Side-chain substitutions in a minibinder against a bacterial ABC transporter ATP-binding protein

The target is a bacterial ABC transporter ATP-binding protein.

Target sequence: MEPVLKLKDICKEYRRGGAPFFAVDHASLEVEPGGYVNIIGRSGSGKSTLLNIAAGMLPPTSGVAELGGVSLTGKDDAELSRIRNDGIGFIPQGVSALPALTVLENVMLPFCLYPHDGDGEGYARLLLDRFGVADLADAWPGELSGGELRRVLIARALINRPQIVIADEPTSDLDVRSTRDVMEAFAKLNADGTTLLIVSHDLDALKYGKRVYTMSEGRLAEGNRLAL

Starting minibinder sequence: MKEIKNLEKLQEKVKEEDEKFMGFKGPAYNPPKKEEYSPRKKRILKKAVDYLLEELEGVSIDEVLEDYPEDFDEDFLDFLRMLKE

A model of the two together, with the target as the first chain:
């Protein structure tokens, strides 16, 4: 079975104060179709850097990143934008809904950026219904609770039927009930076949995933290595 | 009359928002053909781009095209013109 996402020997070197350091140091990871992978680690461990490389938003210094067997390495920005739009449902850290768009328009936005077949609005409404927020389609993001808004952002990530959903700390700043609701939504998606890669510092999220990796000082290791 | 004093910061911020939303940079700098955008899609895109320009520099699409065209790449200006059609 070929992985949906393949990272091999990924390195990302930065300079800070003139000194080089590896934000990511030979990280390897494969996510299988229908997989549910969590990456955990402390702030500054390289989690978000690795995730941005995996999502085709940041080029690695060296190593290989592939989505569905197609290399992300060496593509120009226009090619990567089309690959991300078609193949990756991305949920960035924090509140990323555009306040000037309604809920429905936010969910439709990735569908609007490039040509896509089908009824984008109809599918957006189906997704909102799937996540229990159909009645909020015409509302503005500022009228939603944090948990409701996160479910809207999950719907947005799915609008183009991506090969993988990638989320950067999707439950940050949520209360316990809203965190559970969001993580249960991810669990249901995965049970229905959606491939997931989630970066989190919230260890309670691990009860929903199937594999966990720990990121520490730029290095990625399988298993929960934070319990020490 | 506004002055766009931090053009490099504006371009960097547009890139950051594009990465968050998985898309603006592609069509902004290599737009698909005009017939590939329905009127509904154009209206949604226009609202999004107007919001981002307002947040970054306090300008609208119209203000960029009418008052500051020399401060932006021609490809970006063509994208904005397409959104107004």
């Amino acid at each position: 079975m070929e992985p949906v996402l393949k990272l091999k020997d990924i390195c990302k070197e930065y300079r800070r104060g003139g000194a080089p350091f590896f934000a990511v140091d030979h990280a390897s990871l494969e996510v299988e179709p229908g997989g549910y992978v969590n990456i955990i680690g402390r702030s500054g461990s390289g989690k978000s850097t690795l995730l941005n490389i995996a999502a085709g938003m940041l080029p690695p210094t060296s190593g290989v990143a592939e989505l569905g067997g197609v290399s992300l390495t060496g593509k120009d920005d226009a090619e990567l934008s089309r690959i991300r739009n078609d193949g990756i449902g991305f949920i960035p850290q924090g509140v990323s809904a555009l306040p000037a768009l309604t809920v429905l328009e936010n969910v439709m936005l990735p569908f609007c950026l490039y040509p896509h077949d089908g009824d984008g609005e109809g599918y957006a409404r189906l997704l909102l219904d799937r996540f229990g927020v159909a009645d909020l389609a015409d509302a503005w993001p500022g009228e939603l609770s944090g948990g409701e808004l996160r479910r809207v952002l999950i719907a947005r990530a799915l609008i183009n039927r991506p090969q993988i959903v990638i989320a950067d700390e999707p439950t940050s700043d949520l209360d316990v009930r809203s965190t559970r609701d969001v993580m249960e939504a991810f669990a249901k998606l995965n049970a229905d076949g959606t491939t997931l890669l989630i970066v989190s510092h919230d260890l309670d999220a691990l009860k929903y995933g199937k594999r966990v990796y720990t990121m520490s000082e730029g290095r990625l290791a399988e298993g929960n290595r934070l319990a020490l | 009359m506004k002055e766009i004093k931090n053009l490099e910061k504006l371009q960097e911020k547009v890139k950051e928002e594009d990465e968050k939303f998985m898309g603006f940079k592609g069509p902004a700098y290599n737009p698909p053909k005009k017939e590939e955008y329905s009127p509904r899609k154009k209206r949604i895109l226009k609202k999004a781009v107007d919001y981002l320009l307002e947040e970054l520099e306090g300008v609208s699409i119209d203000e960029v095209l009418e008052d500051y065209p020399e401060d932006f790449d021609e490809d970006f200006l063509d994208f904005l013109r397409m959104l107004k059609e």

Every structure and every verdict on binding here comes from prediction, and none from measurement.

1. Phe24Tyr adds a hydroxyl to a binder loop residue that rests against the target's Leu113. The modelled interaction is about as strong as before, and the starting sequence remains the working design. The binder shifts, leaving Tyr24 without a steady partner, which suggests that the ring's contact with Leu113 contributes little in this pose.

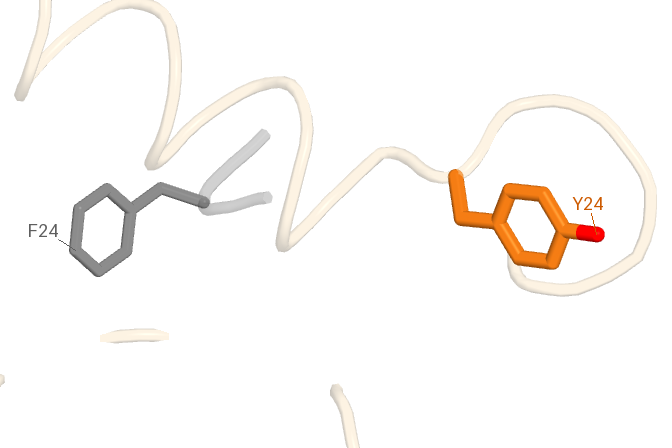
Phe24Tyr, with the old binder laid onto the new pose and no target residue near enough to draw; close-ups show the old side chain in gray, the new in orange and target residues in blue. Each close-up shows one of several predicted models, with close polar atoms joined by dashes; the discussion ignores those that don't recur across predictions.

2. Gly26Tyr + Tyr37Ile + Lys41Trp changes the binder's loop and second helix. Gly26 grazes the target's Ser81 and Tyr114, Tyr37 hydrogen-bonds to its Leu113 backbone, and Lys41 lies against its Phe111 and Cys112. The modelled interface deteriorates, and the variant is set aside. In a shifted pose, Trp41 keeps the lysine's partners, but neither new loop residue holds a contact. Added bulk or the lost hydrogen bond could be responsible.

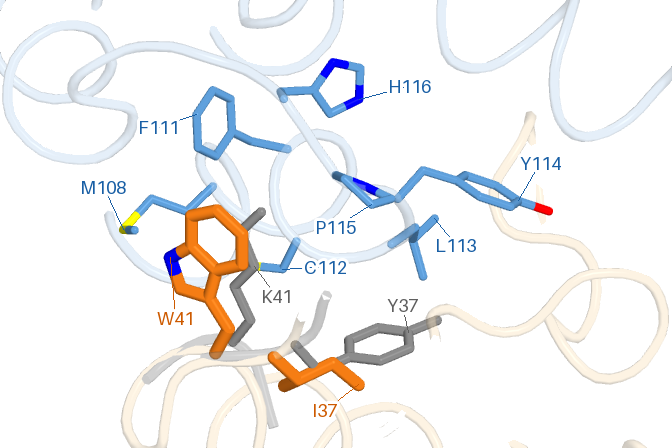
Lys41Trp and Tyr37Ile beside target residues including Phe111, Cys112 and Leu113.

3. Glu19Tyr + Gly23Ser + Asn30Lys replaces three lightly engaged binder residues. Glu19, in the first helix, brushes the target's Met57; in the loop, Gly23 skims its Ser81, Leu113 and Tyr114, and Asn30 its Ala78. The combination is predicted to strengthen binding and becomes the working design. The binder repositions, with Lys30 lying against the target's Asp77 and Ala78 and making backbone hydrogen bonds to its Ser81 and Tyr114. Binder residues 27 to 29 gain hydrogen bonds, while Tyr37 loses its own. A positive charge beside Asp77 plausibly helps, and Tyr19 and Ser23 have no steady contacts, but the lysine's share is not isolated.

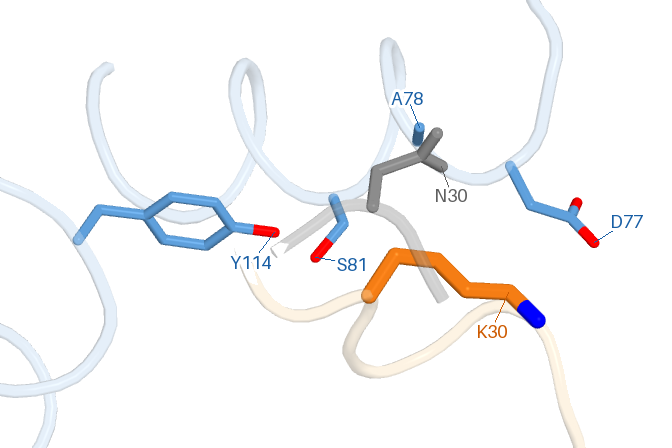
Asn30Lys with the target's Asp77, Ala78, Ser81 and Tyr114, the old binder laid onto the new pose.

4. Phe21Met + Tyr51Arg replaces an aromatic residue in each of the binder's first two helices. Both touch the target's Leu98, and Tyr51 also covers its Pro99 and Ala100. The modelled interaction gets much weaker, so the working design stands. The pose shifts: Met21 turns to the target's Met57, and Arg51 retains only Pro99 and Ala100. Neither reaches Leu98, suggesting that this nonpolar target loop needs hydrophobic cover.

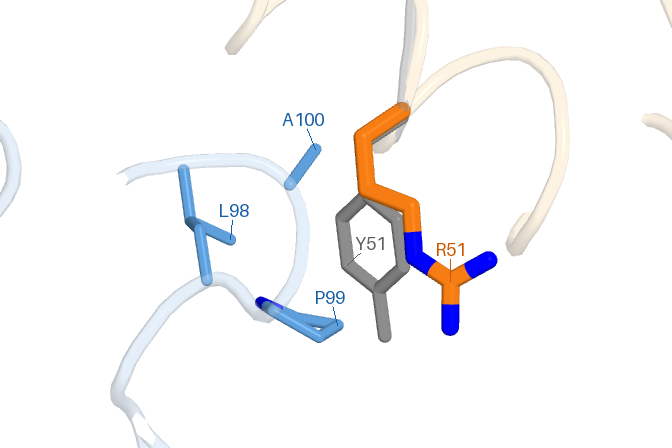
Tyr51Arg beside the target's Leu98, Pro99 and Ala100.

5. Asp18Leu + Ser23Gly removes a charge from the binder's first helix and restores the loop glycine. Neither outgoing residue has a steady target contact. The modelled interface improves, and both substitutions are carried forward. Leu18 has no steady partner either, and Gly23 only grazes the target's Met57, Phe90, Pro92 and Arg156. The binder shifts, however, and its Tyr19 now rests against and hydrogen-bonds to the target's Ser81, while two loop hydrogen bonds to the target's Arg84 disappear. The substituted residues' own contacts do not explain the gain, which may come from this reseating.

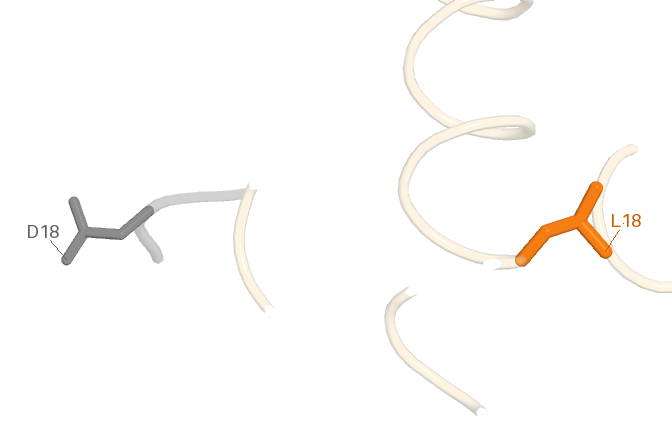
Asp18Leu, with the old binder laid onto the new pose and no target residue close enough to draw.

6. Pro32Trp + Lys41Leu alters a binder loop proline that leans on the target's Tyr114 and a second-helix lysine that lies along its Phe111 and Cys112. In this pose, the lysine also hydrogen-bonds to the target backbone at Phe111, Tyr114 and His116. The pair is predicted to weaken binding greatly and is dropped. Trp32 finds no steady partner, and Leu41 keeps only the nonpolar contacts, having no amino group to donate hydrogen bonds. Either loss could loosen the hold on this stretch of the target.

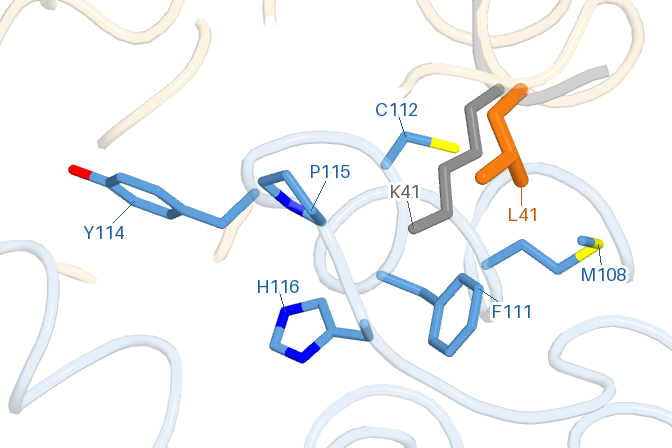
Lys41Leu among target residues including Phe111, Cys112, Tyr114 and His116.

7. Phe21Ile + Met22Ser + Lys30Glu changes the binder's first helix and loop. Phe21 covers target residues Ser96 to Leu98, with backbone hydrogen bonds to Ser96 and Arg156. Met22 meets the target's Pro110, Leu113 and Arg156, and Lys30 its Asp77, Ala78, Ser81 and Tyr114. The modelled interaction gets weaker, and the working design is retained. In a shifted pose, Ile21 reaches the target's Leu98, Leu109 and Arg156, Ser22 keeps only Pro110, and Glu30 disengages. Lost hydrophobic surface at position 22 and repulsion from Asp77 are both plausible causes.

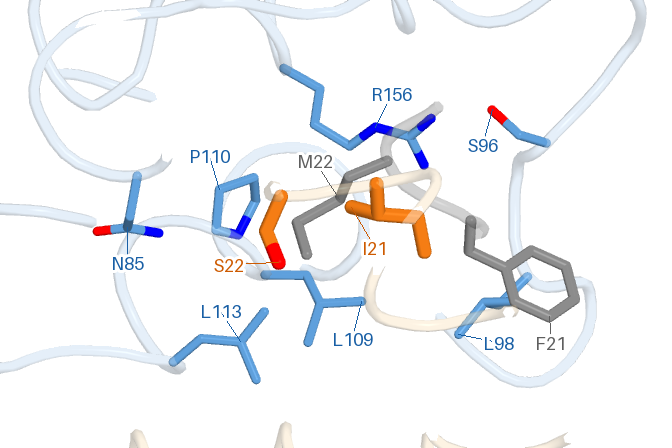
Phe21Ile and Met22Ser with target residues including Leu98, Leu109, Pro110, Leu113 and Arg156.

8. Phe21Val puts a small, branched side chain in the binder's first helix, in place of the ring that covers the target's Ser96, Ala97 and Leu98. The modelled interaction gets stronger, and this variant becomes the working design. Val21 nestles among the target's Leu98, Leu109, Pro110 and Arg156, keeping the backbone hydrogen bond to Arg156 but not that to Ser96. Among other adjustments, the binder's Tyr19 gains a hydrogen bond to the target's Arg84. Valine probably fits this largely nonpolar site more closely than the bulkier ring can.

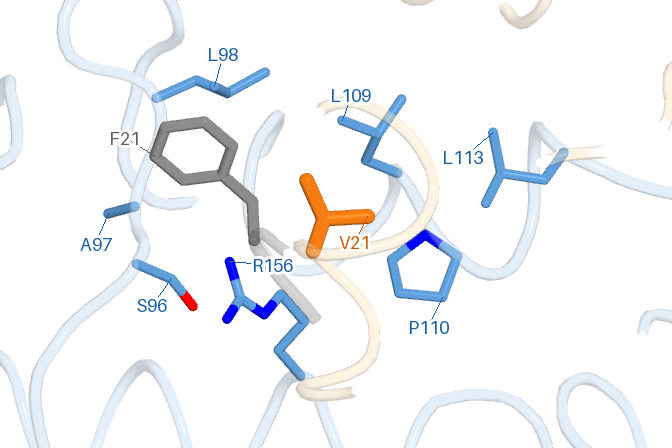
Phe21Val with target residues including Ser96, Leu98, Leu109, Pro110 and Arg156.

9. Pro32Thr exchanges the binder loop proline that touches the target's Tyr114 for a branched, polar residue. The modelled interface deteriorates sharply, and proline stays. Thr32 makes no steady contact, and farther off the binder's Tyr19 and Phe24 lose the target's Ser81 and Ile88, respectively. Proline restricts backbone rotation, so it may both supply a surface for the tyrosine ring and hold the loop in shape.

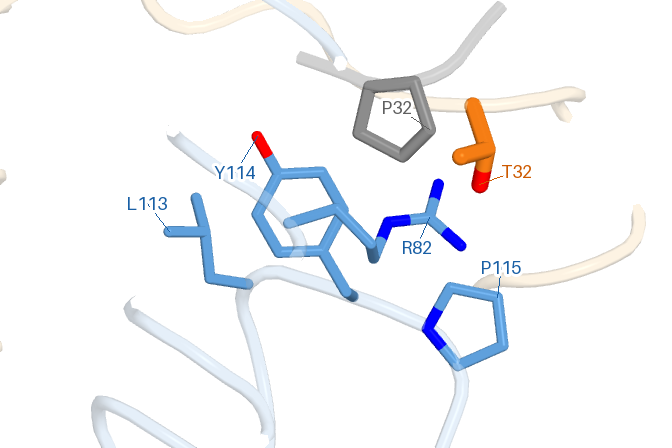
Pro32Thr near the target's Arg82, Leu113, Tyr114 and Pro115.

10. Pro32Ser places a smaller, unbranched residue at the same binder position beside the target's Tyr114. It is predicted to weaken binding greatly and is not kept. Ser32 has no steady partner, and the binder's Tyr19 again loses its hydrogen bond to the target's Ser81 backbone. Since serine fares like threonine, the likely problem is the missing proline ring rather than the shape of its replacement.

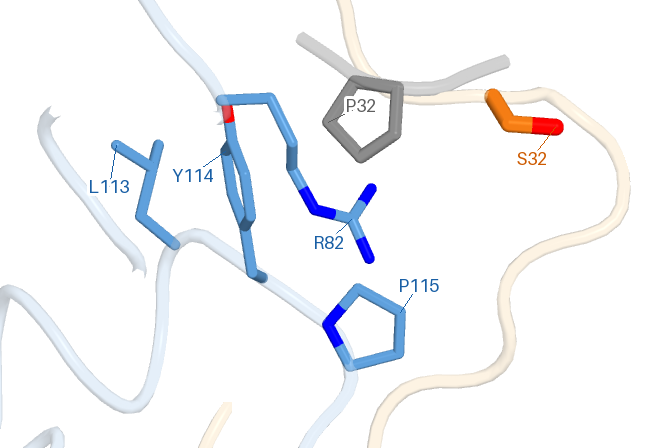
Pro32Ser near the target's Arg82, Leu113, Tyr114 and Pro115.

11. Pro32Asp + Ile44Val replaces the binder proline next to the target's Tyr114 and shortens a second-helix residue that contacts the target's Glu105, Met108 and Cys112. The modelled interaction gets far weaker, leaving the working design unchanged. Asp32 is disengaged, Val44 no longer reaches Met108, and the binder's Tyr19 loses its hydrogen bonds. Judging by the single substitutions, removing proline could account for the decline, so the cost of valine is uncertain.

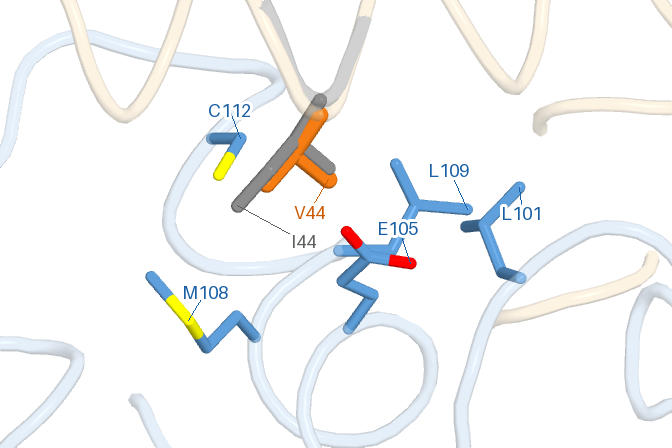
Ile44Val facing target residues including Glu105, Met108 and Cys112.

12. Tyr19Glu + Tyr29Arg swaps two binder tyrosines for charged residues. Tyr19, in the first helix, lies against and hydrogen-bonds to the target's Ser81 and Arg84. Tyr29, in the loop, covers the target's Leu113 and Tyr114 and bonds to the Leu113 backbone. The modelled interface deteriorates markedly, and both tyrosines stay. In a shifted pose, Glu19 touches the target's Met57 and forms a salt bridge with Arg84, while Arg29 holds no contact. One ion pair apparently cannot replace two rings that each provide surface contact and hydrogen bonding.

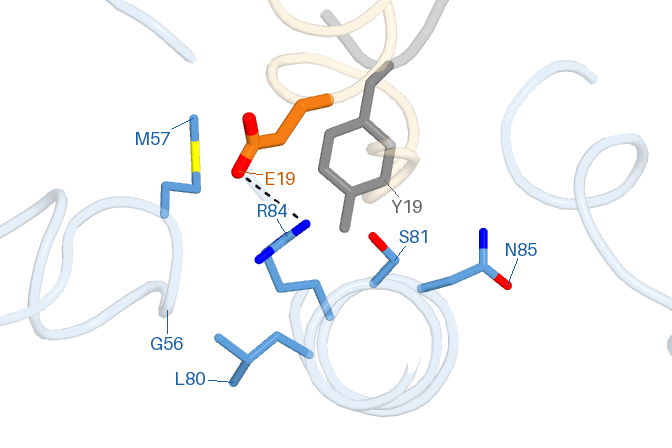
Tyr19Glu with target residues including Met57, Ser81 and Arg84.

13. Lys25Met + Lys30Glu removes two positive charges from the binder loop. Lys25 only brushes the target's Met57, whereas Lys30 runs along its Asp77, Ala78 and Ser81 and makes a backbone hydrogen bond to its Tyr114. The pair is predicted to weaken binding and is set aside. Met25 remains marginal, and Glu30 keeps the lysine's contacts, even adding a backbone bond to Ser81. Its carboxylate sits close to Asp77, however, making repulsion a likely cause, although an effect of Met25 cannot be excluded.

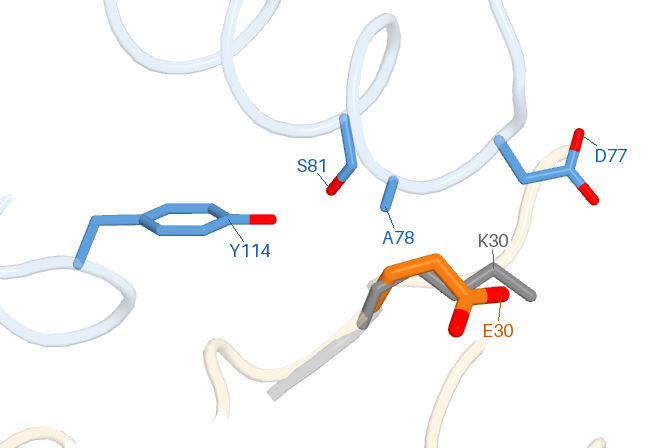
Lys30Glu beside the target's Asp77, Ala78, Ser81 and Tyr114.

14. Leu18Ala + Lys25Ala + Lys30Leu trims binder residues that graze the target's Leu113 and Met57, respectively, and replaces the loop lysine beside its Asp77, Ala78 and Ser81. The modelled interaction gets much weaker, and none of the three is kept. The pose shifts, and Leu30 touches only the target's Tyr114, while the binder's Lys15 forms a salt bridge with Asp77. Leucine probably suits the partly polar patch less well than lysine, though the alanines may also contribute.

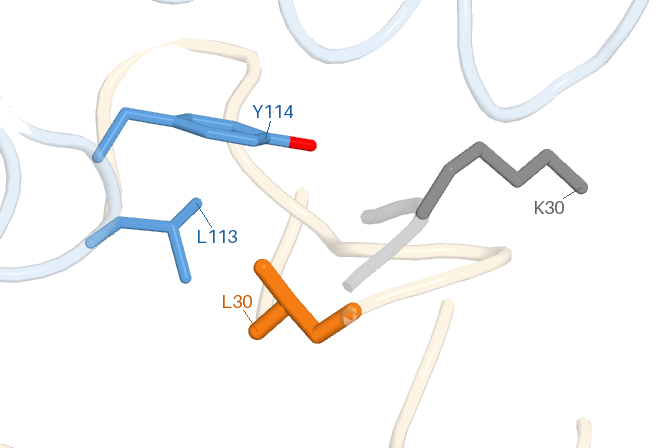
Lys30Leu with the target's Leu113 and Tyr114, the old binder laid onto the new pose.

15. Phe24Arg + Lys47Arg introduces two arginines into the binder. Phe24, in the loop, now sits among the target's Ala55, Met57, Arg84, Ile88 and Phe90. Lys47, in the second helix, touches the target's Leu101 and forms a salt bridge with its Glu105. The modelled interface deteriorates severely, so the working design stands. Arg47 preserves the lysine's interactions, but Arg24 retains only Arg84, a residue of like charge. The loss most likely stems from withdrawing the ring from a mainly hydrophobic pocket.

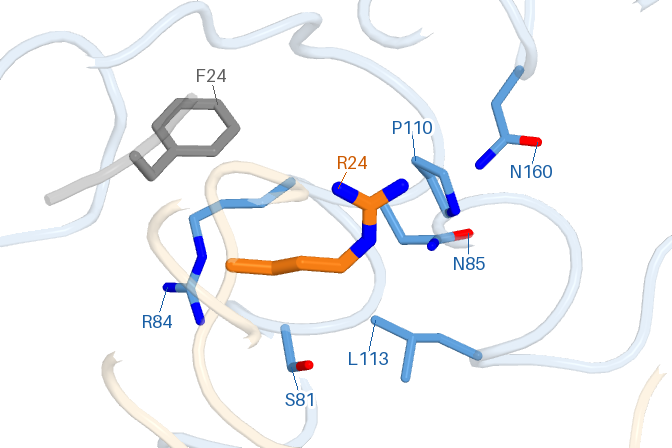
Phe24Arg with target residues including Ser81, Arg84 and Asn85, the old binder laid onto the new pose.

16. Ile44Arg puts a charged residue in the binder's second helix, where isoleucine meets Glu105, Met108 and Cys112 on a target helix. The substitution is predicted to weaken binding and is dropped. Arg44 keeps Met108 and Cys112 and forms a salt bridge with the target's Glu121, but it leaves Glu105, and the binder's Leu45 loses Cys112. The new ion pair probably fails to repay the loss of a compact, nonpolar fit between the helices.

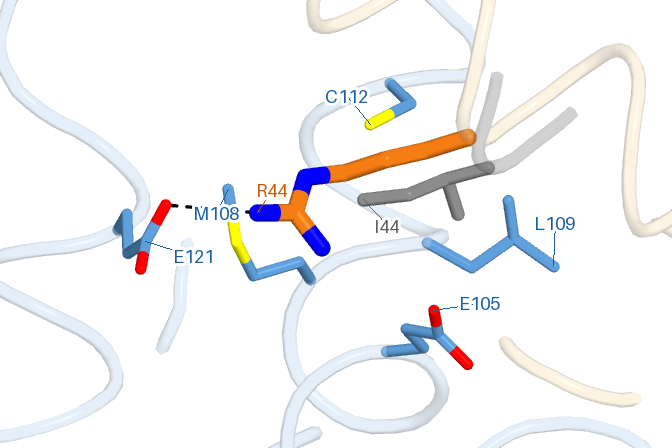
Ile44Arg with target residues including Glu105, Met108, Cys112 and Glu121.

17. Pro27Leu + Ala48Leu enlarges a binder loop residue resting on the target's Met57 and Arg84 and a second-helix residue facing its Leu109. The modelled interaction gets weaker, and the working design is retained. Leu27 keeps the proline's partners, while Leu48 adds the target's Leu98 and Leu101. These contacts do not explain the decline; a looser loop or crowding at position 48 is possible.

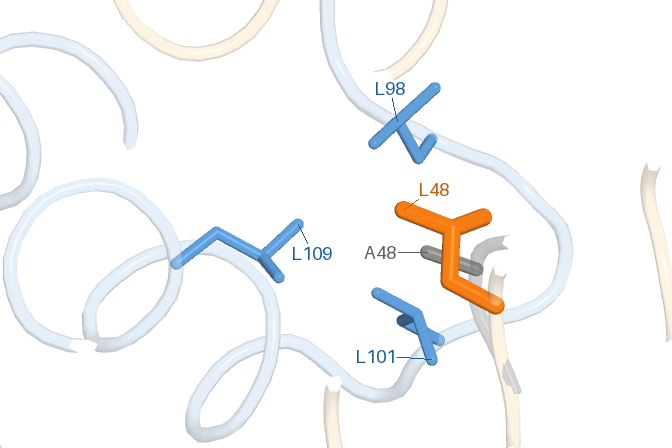
Ala48Leu against the target's Leu98, Leu101 and Leu109.

18. Tyr19Glu + Gly23Leu replaces the binder tyrosine bonded to the target's Ser81 and Arg84 and the loop glycine that skims its Phe90 and Pro92. The modelled interface deteriorates steeply, and neither substitution is kept. Glu19 hydrogen-bonds to Ser81 and forms a salt bridge with Arg84. Leu23 settles against the target's Met57, Arg84, Ile88 and Phe90, while the binder's Phe24 loses Met57 and Ile88. Leucine seems to compete with its neighbor for one pocket, and the missing tyrosine ring may add to the cost.

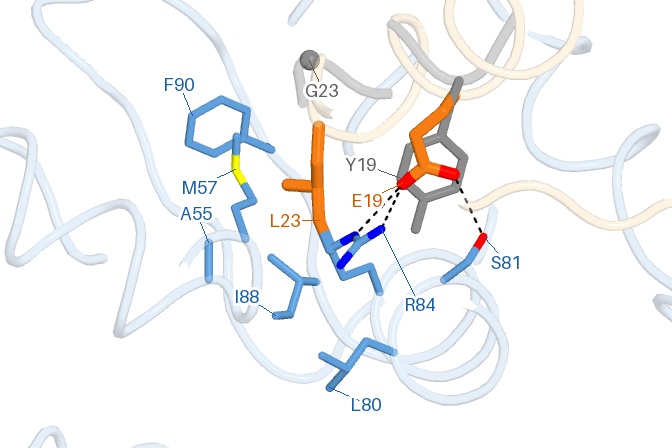
Tyr19Glu and Gly23Leu with target residues including Met57, Ser81, Arg84, Ile88 and Phe90.

The best design overall is variant 8, which differs from the start by Asp18Leu + Glu19Tyr + Phe21Val + Asn30Lys. Its interface is modelled with confidence, and its predicted binding is far stronger than that of the starting minibinder.

Final sequence: MKEIKNLEKLQEKVKEELYKVMGFKGPAYKPPKKEEYSPRKKRILKKAVDYLLEELEGVSIDEVLEDYPEDFDEDFLDFLRMLKE

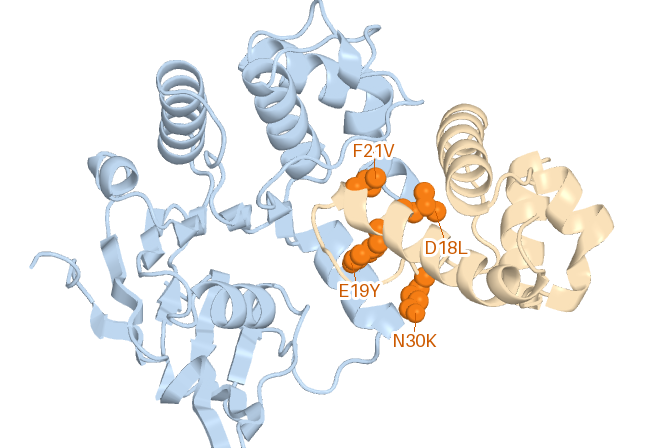
The whole final complex, with the target pale blue, the binder pale orange and the side chains that differ from the start as orange spheres.

The predictions favor a binder that covers this target's nonpolar patches with closely fitting side chains from two helices and the loop between them. In the first helix, they favor tyrosine at 19 against the target's Ser81 and Arg84, compact valine at 21 among its Leu98, Leu109 and Pro110, and methionine at 22 over its Pro110 and Leu113. In the loop, Gly23 appears to leave room for Phe24 in the target's pocket around Met57, Ile88 and Phe90. The binder's Tyr29 and Pro32 both meet the target's Tyr114, and Lys30 offers a positive charge to its Asp77. In the second helix, the favored arrangement sets Lys41 and Ile44 along the target's Cys112, a basic residue at 47 by its Glu105, a small residue at 48 against its Leu109, and Tyr51 over its Leu98 to Ala100.

Single substitutions support the preferences at binder positions 21, 32 and 44 most directly; the others are inferred from combined changes. The predictions argue against replacing Pro32, adding bulk at 23, placing an acid at 30, or trading a well-seated aromatic or aliphatic side chain for a charged one, even when the trade creates a salt bridge.